# Minibinder substitutions against a Catovirus serine hydrolase domain protein

The target is a Catovirus protein of the alpha/beta hydrolase fold superfamily that contains a serine hydrolase FSH domain.

Target sequence, possibly one domain of the protein: MKILCIHGFRSSGDILCKSLDSLQKKLKKDNIYFDCITSPTHYIKTNDETSDFQDNKYYQWWSTSRENLFYERTYDSIYESIEYIYNMYQNDNYDGILGYSQGSVLTQIILYLQEHSNLFEQKYHKFKFNFKFGILACTFNITDNVLKDIYSHKLSVPILNIYGSNDELVPFEISKSFSDKCINIMNFEHRGKHYVPTTLDMKNILISFVQKVKGATEKIENIKI

Starting minibinder, 93 residues: MMSRKEMIEEVKEILGEYLREAVKENVPVDVEIIMEIYDALDELYESGNPEYLEEAKKLIREIKKNASKKGDKKAEKLMKKMLDILEEYEKNS

In silico complex, binder last:
Amino acid sequence: MKILCIHGFRSSGDILCKSLDSLQKKLKKDNIYFDCITSPTHYIKTNDETSDFQDNKYYQWWSTSRENLFYERTYDSIYESIEYIYNMYQNDNYDGILGYSQGSVLTQIILYLQEHSNLFEQKYHKFKFNFKFGILACTFNITDNVLKDIYSHKLSVPILNIYGSNDELVPFEISKSFSDKCINIMNFEHRGKHYVPTTLDMKNILISFVQKVKGATEKIENIKI
Amino acid sequence: MMSRKEMIEEVKEILGEYLREAVKENVPVDVEIIMEIYDALDELYESGNPEYLEEAKKLIREIKKNASKKGDKKAEKLMKKMLDILEEYEKNS
Repeated sequence: MKILCIHGFRSSGDILCKSLDSLQKKLKKDNIYFDCITSPTHYIKTNDETSDFQDNKYYQWWSTSRENLFYERTYDSIYESIEYIYNMYQNDNYDGILGYSQGSVLTQIILYLQEHSNLFEQKYHKFKFNFKFGILACTFNITDNVLKDIYSHKLSVPILNIYGSNDELVPFEISKSFSDKCINIMNFEHRGKHYVPTTLDMKNILISFVQKVKGATEKIENIKI
Repeated sequence: MMSRKEMIEEVKEILGEYLREAVKENVPVDVEIIMEIYDALDELYESGNPEYLEEAKKLIREIKKNASKKGDKKAEKLMKKMLDILEEYEKNS
């Protein structure tokens, strides 16, 4: 089972996968693999526009337009980010998707596009994702002025929703509230902060979640006879 | 007179109070602006570059302006308190 992993703001696929190394080692015998993708969009510091060299090891999936109005946001480059992930998805066989922080919000968008493509502009309809499950870590709400309207609908794909009760960046209540948008959800609250836990409990929850997803898939395939 | 570290720690504490109050009162929070403020403060701490101080003030003013527009006096007061600390630090730098 292969999971496509989406890093957070000011991060990279390498940073995310390195943070998952301990968990990946614990999953070695369970045939569960993390495959982390790096955004094609560099994180650009607003104050470094005159720099002649870029020692920029950090990436993002979108930036927020600074031109305007509180809480009226546009996710710059969101189409290109989805297209890039779709190209990666087409070139391999992924069973699930995992998103961390900003990457978890992008994961929400992708799963909504998968289930409710009619809520999206026509240009997105060529992206035919079919992930069997999603994992969200430290998730928060879509704030793009157009995309946030997809919240009028619920997700039916199995979701594992992970959050830390001591998260100082994303209050756990925000991450937990995403459950209201899901028909099939498993929540995992840990006592930590803004990270994906790599503990034995995290391993056990992930294995339990994946087994539940496999059991449901096998029942559906047996009915198709 | 506050050191750069002490100023940033105090501003982060007030930002945490804002988040806790918003959650308690079920007031929507723009998490992306909050992350941008934290990032600007961390860059200011590490580099001392006043451009990051100006960026943090700009973002906090955006939250304050929205709080004022919505009549959220608690949030407005917390944003003003953070701005006062940042501006006092700027004067003494």

The site on the target consists mostly of loops, mixing hydrophobic residues such as Phe9, Phe140, Leu169 and Pro171 with charged ones such as Arg10, Arg73 and Glu173. All structures and outcomes here are predicted, and none rests on measurement.

Each candidate is built on and compared with the reference, the best design so far. Substitutions are always in the binder.

## Tyr38His

The Tyr38His variant is predicted to bind more tightly than the starting design and becomes the reference. Both rings at this helix 2 position rest against target Leu169. Elsewhere, binder Glu32 stops packing against target Tyr75, and binder Glu36 loses its salt bridge to target Arg73. These contacts do not explain the gain.

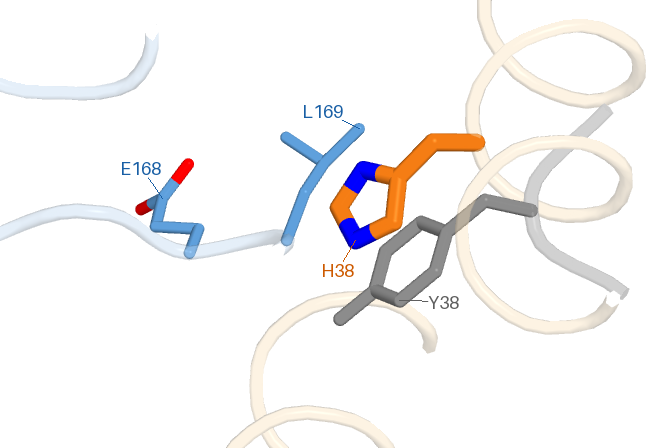
Tyr38His, with the old side chain gray, the new one orange, and target Glu168 and Leu169 blue. Here and below, any dashes link polar atoms that lie close in one sampled model; a bond that most other predictions lack is treated as absent in the text.

## Val31Ala

This candidate's modelled grip is looser than the reference's, so valine stays. In helix 2, Val31 touches target Phe140 and Val170, whereas alanine reaches only Phe140. Removing the branched side chain probably leaves this hydrophobic patch less well filled.

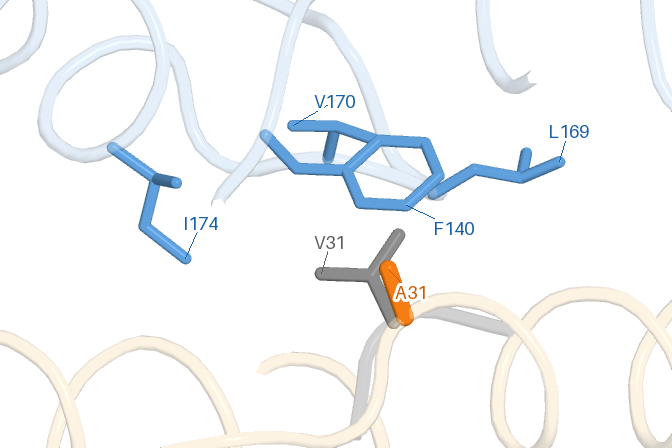
Val31Ala beside target Phe140, Leu169, Val170 and Ile174.

## Val29Trp, His38Glu and Glu51Asp

Against the reference, this combination is computed to be far weaker and is dropped. In the binder's loop, Trp29 reaches target Pro171 and Ile174, where valine has no lasting contact. Glu38 only grazes target Leu169, loosening the histidine's contact, and Asp51 in helix 3 brushes target Thr46, where glutamate has no stable partner. A charge beside leucine or an oversized loop residue could be responsible, but neither is tested alone.

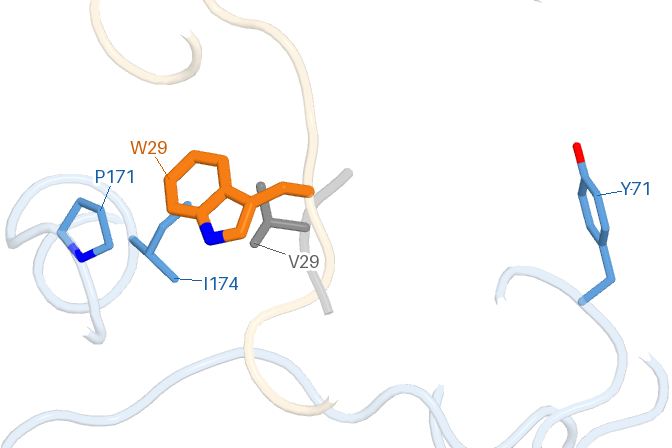
Val29Trp near target Tyr71, Pro171 and Ile174.

## Val23Arg

Modelling Val23Arg suggests poorer binding, and it is not kept. Val23 in helix 1 lies against target Pro171 and Glu173. Arginine forms a salt bridge with that glutamate, but both it and binder Leu19 lose the proline, while binder Ile33 gains target Arg66. The ion pair apparently cannot repay the lost nonpolar cover.

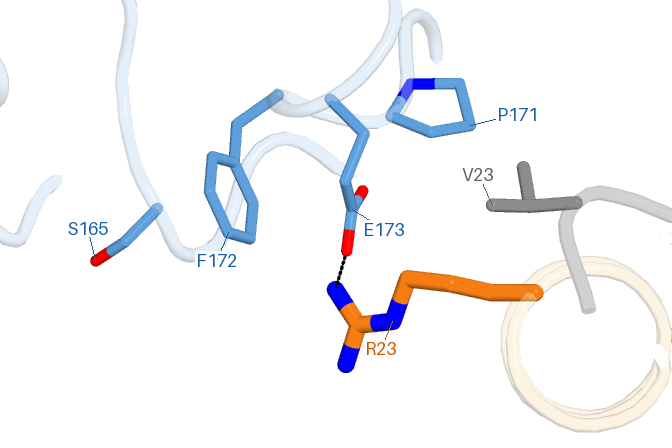
Val23Arg with target Pro171, Phe172 and Glu173.

## Asp39Glu

The Asp39Glu variant is expected to bind about as tightly as the reference, which stands. Asp39 in helix 2 only skims target Phe9 and Arg10. The longer glutamate lies along that arginine and forms a salt bridge with it, a gain perhaps offset by the cost of desolvating and ordering a flexible, charged side chain.

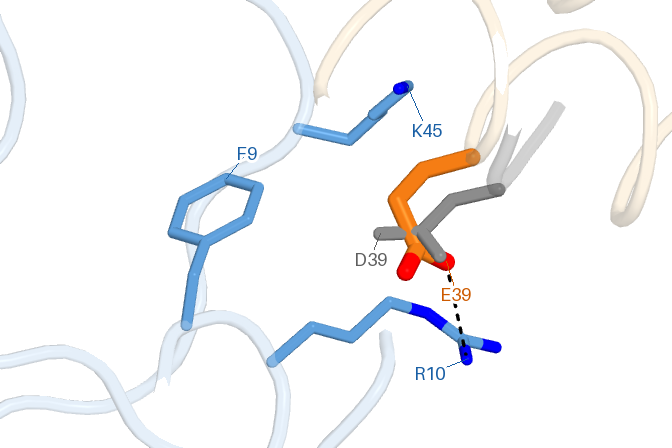
Asp39Glu beside target Phe9, Arg10 and Lys45.

## Leu19Tyr, Asp30Glu and Glu36Lys

This candidate's predicted hold is looser than before, and it is set aside. Tyr19 in helix 1 keeps leucine's contact with target Pro171 and adds Ile174. In the loop, Glu30 retains the salt bridge to target Arg73, trades Phe70 for Leu69 and hydrogen-bonds to Thr143. Lys36 in helix 2 stays against target Phe9 but loses the hydrogen bond to Thr64.

The binder also shifts: its Val23 leaves target Pro171 and Glu173, and its Glu32 loses a hydrogen bond to target Trp62. That rearrangement may explain the loss, which cannot be assigned to one substitution.

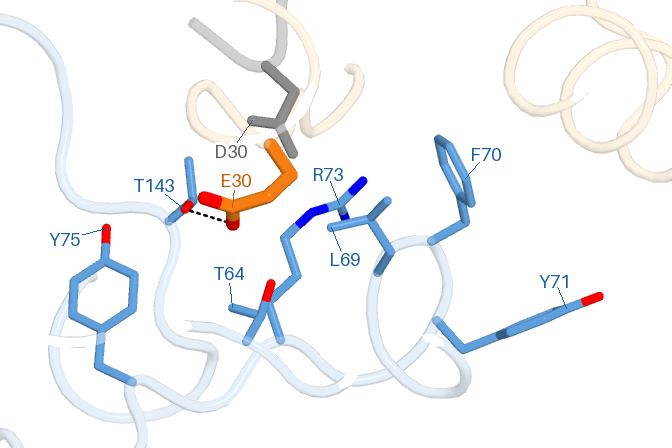
Asp30Glu among target Leu69, Phe70, Arg73 and Thr143.

## Asp39Ser

Compared with the reference, Asp39Ser gives stronger predicted binding and is carried forward. Where aspartate makes only glancing contact, serine settles against target Phe9, Arg10 and Tyr43. Binder Leu19, Glu32 and Met35 also gain packing with target Leu169, Tyr75 and Phe9, respectively. A small, neutral residue plausibly lets helix 2 seat more closely than either acid does.

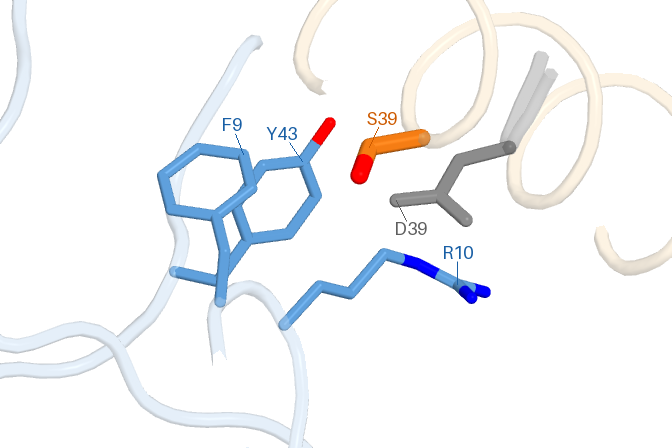
Asp39Ser with target Phe9, Arg10 and Tyr43.

## Glu62Ser

Calculations on Glu62Ser suggest unchanged binding, so it is not adopted. Glu62 in helix 3 has no persistent target contact, and serine merely brushes target Leu69 and Phe70. Although binder Ile63 gains contact with that phenylalanine, position 62 appears peripheral.

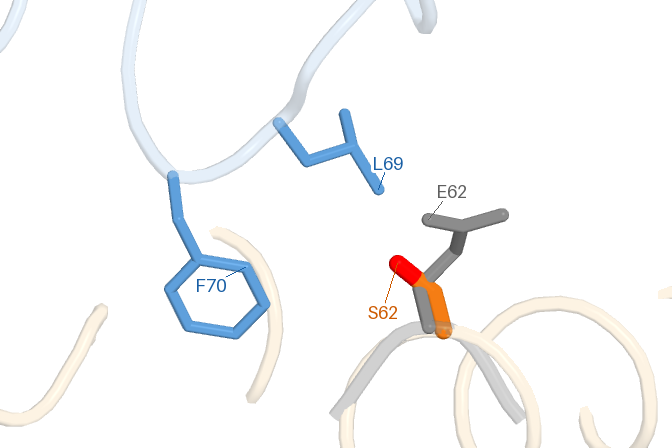
Glu62Ser near target Leu69 and Phe70.

## Glu32Asp

The Glu32Asp variant is predicted to bind about as well as the reference, and glutamate stays. From helix 2, both acids hydrogen-bond to target Trp62, Tyr75 and Thr143. The shorter aspartate gives up packing against target Arg73 and Phe140 at no evident cost, suggesting that the hydrogen bonds matter more.

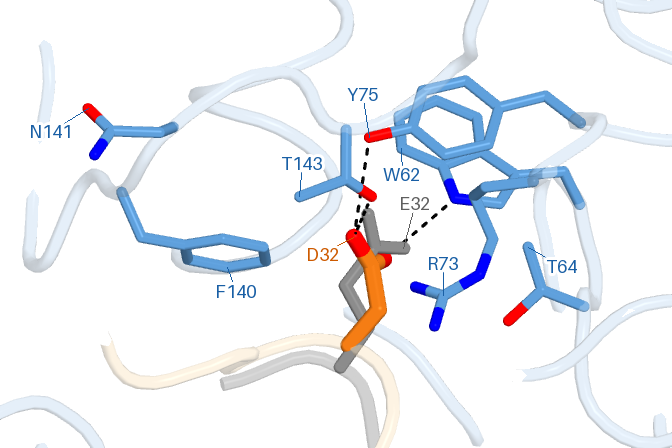
Glu32Asp among target Trp62, Arg73, Tyr75, Phe140 and Thr143.

## Ile33Val

With Ile33Val, the computed grip is neither tighter nor looser, and the reference is retained. This helix 2 residue exchanges contact with target Phe70 for Arg66, while binder Asp30 gains packing against target Arg73. The changes may roughly cancel.

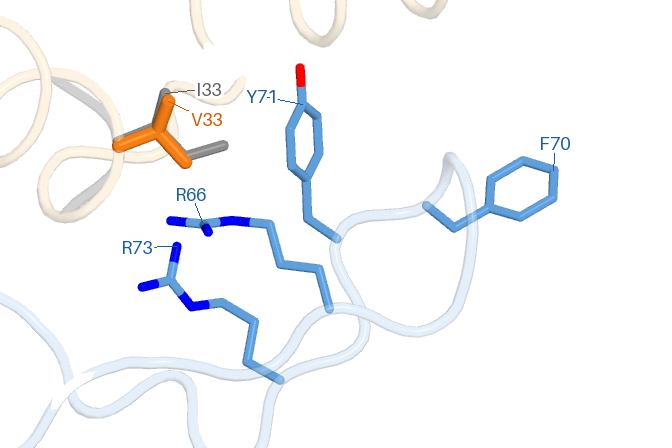
Ile33Val beside target Arg66, Phe70 and Arg73.

## Glu36Ile

Set against the reference, Glu36Ile is predicted to be equivalent and is not kept. Glu36 touches target Phe9, forms a salt bridge with Lys45 and hydrogen-bonds to Thr64. Isoleucine loses the polar links but lies against target Phe9 and Arg66, and binder Glu32 gains a salt bridge to target Arg73. The new contacts seem to compensate.

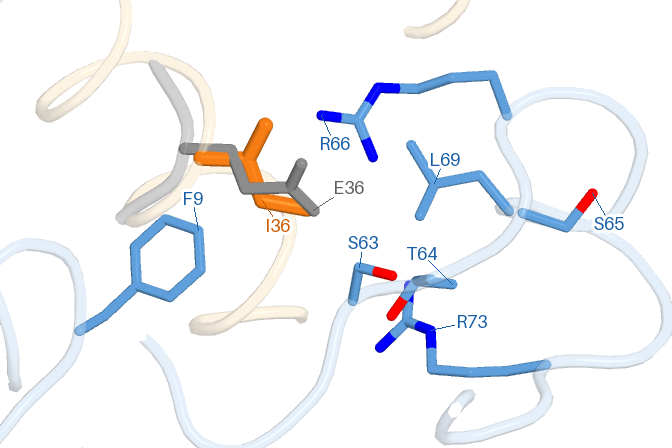
Glu36Ile with target Phe9, Thr64 and Arg66.

## Glu32Ser, Glu36Pro and Glu43Lys

Modelling these helix 2 substitutions together points to poorer binding, and none is retained. Ser32 touches target Trp62 and Thr64 but lacks glutamate's hydrogen bonds. Pro36 keeps only target Phe9. Lys43 loses the salt bridge to target Arg10 and the contact with Tyr43, though it touches Arg10 and hydrogen-bonds to Tyr58.

The binder moves, drawing its Ser39 away from target Arg10 and Tyr43. Lost hydrogen bonds, a proline within a helix and a positive charge beside arginine could each contribute.

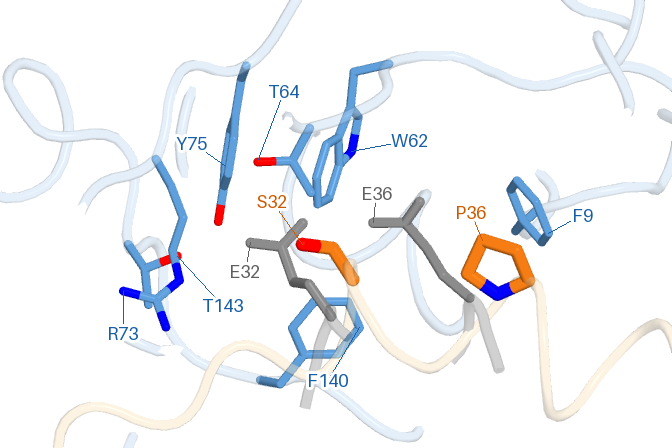
Glu32Ser and Glu36Pro with target Phe9, Trp62, Thr64, Tyr75 and Thr143.

## Glu32Tyr

The Glu32Tyr variant is predicted to bind far less tightly than the reference and is discarded. Tyrosine lies against target Phe9, Trp62, Ser63 and Thr64 and hydrogen-bonds to Gln60, abandoning glutamate's bonds to target Trp62, Tyr75 and Thr143. Binder Ser39 also loses target Phe9 and Arg10. Since aspartate is tolerated, this cluster of hydrogen-bond donors likely needs a carboxylate, which a bulky ring cannot mimic.

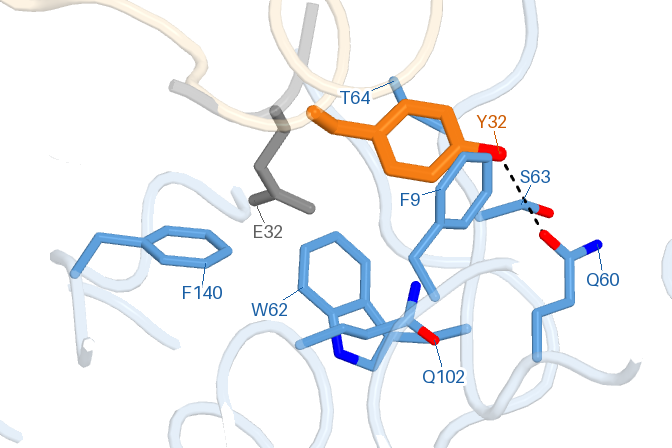
Glu32Tyr among target Phe9, Gln60, Trp62, Ser63 and Thr64.

## Asn66Lys

This candidate's modelled hold is about the same as before, so asparagine remains. Asn66 in helix 3 touches target Phe70 and Tyr71 and hydrogen-bonds to the latter. Lysine makes no consistent contact, implying that those interactions contribute little.

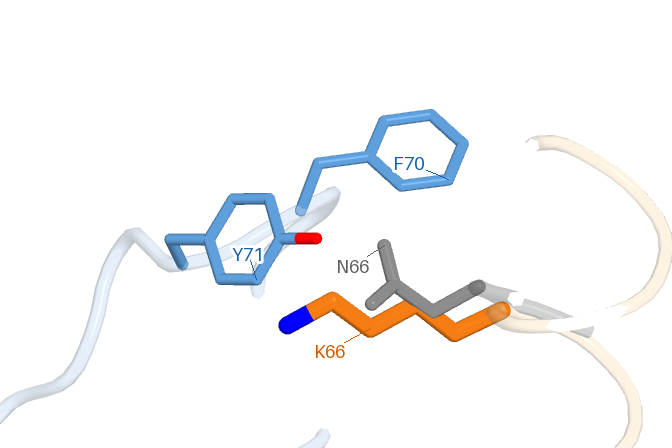
Asn66Lys near target Phe70 and Tyr71.

## Val31Ile

Val31Ile and the reference are comparable in computed affinity, and valine is kept. In this reference, valine contacts only target Phe140, while isoleucine also reaches Val170 and Ile174. Taken with the alanine result, this suggests that valine already supplies enough hydrophobic bulk.

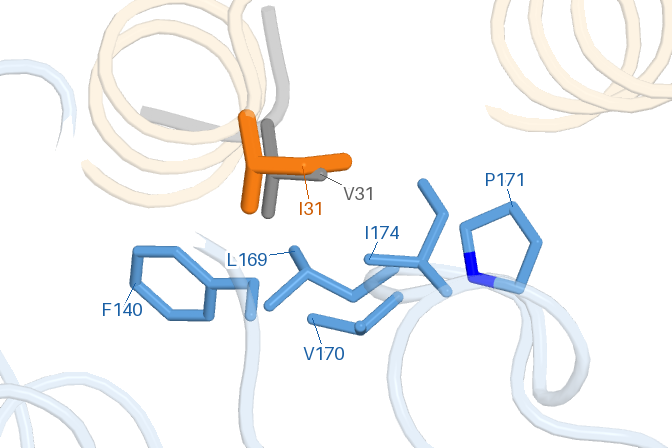
Val31Ile beside target Phe140, Val170 and Ile174.

## Gly16Val, Val29Ile and Tyr52Phe

Calculations on this combination suggest better binding, and it becomes the reference. Val16 in helix 1 meets target Glu168 and Ile29 in the loop meets target Ile174, both from positions previously without lasting contact. In helix 3, Phe52 rests against target Ile44, whereas tyrosine touches Tyr43 and Lys45. Binder Ile34 also gains target Leu169. Broader nonpolar contact may underlie the improvement, but no single substitution can be credited.

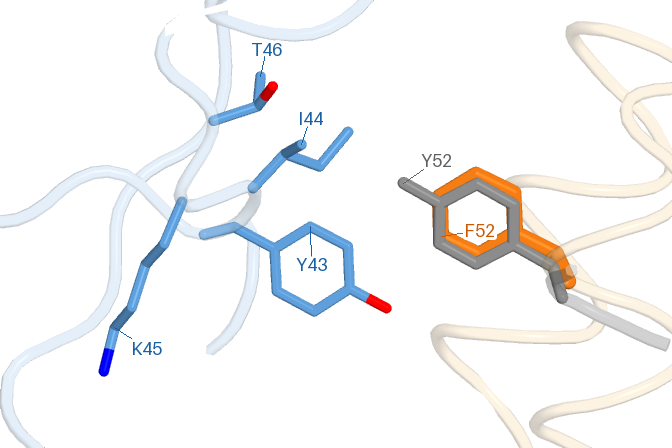
Tyr52Phe with target Tyr43, Ile44, Lys45 and Thr46.

## The resulting design

The best design overall carries Gly16Val, Val29Ile, Tyr38His, Asp39Ser and Tyr52Phe. Its predicted binding is far better than the starting design's, and its interface is modelled with confidence.

Final sequence: MMSRKEMIEEVKEILVEYLREAVKENVPIDVEIIMEIHSALDELYESGNPEFLEEAKKLIREIKKNASKKGDKKAEKLMKKMLDILEEYEKNS

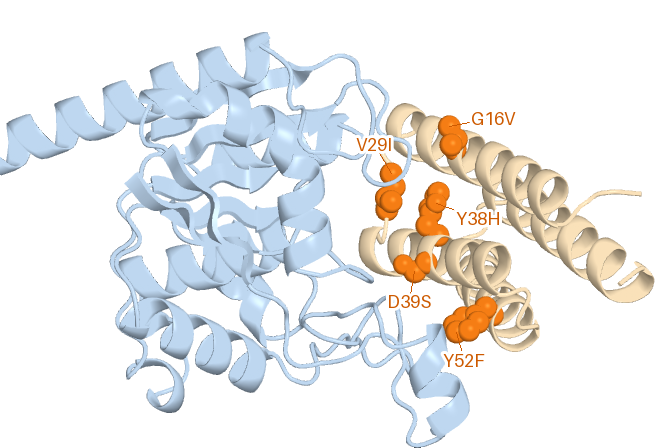
The final complex, with the target pale blue, the binder pale orange and side chains that differ from the start as orange spheres.

## What this target wants from a binder

The predictions favor an interface centered on helix 2, with glutamate or aspartate at binder position 32 accepting hydrogen bonds from target Trp62, Tyr75 and Thr143. They prefer valine or isoleucine at 31 against target Phe140, histidine over tyrosine at 38 beside target Leu169, and a small, neutral serine at 39 against target Phe9, Arg10 and Tyr43. In the final model, binder Glu43 and Glu46 also pair with target Arg10.

Around this core, they favor moderately sized hydrophobic residues: Leu19 and Val23 over target Pro171, and Val16, Ile29 and Phe52 as a set. Binder positions 33, 36, 62 and 66 tolerate the single substitutions tried.

The predictions argue against tyrosine at 32, alanine at 31 and arginine at 23. Tryptophan at 29, glutamate at 38, lysine or proline at 36 and lysine at 43 are suspect only as members of unfavorable combinations. An added salt bridge does not by itself improve predicted binding, so it is a poor reason to disturb existing packing.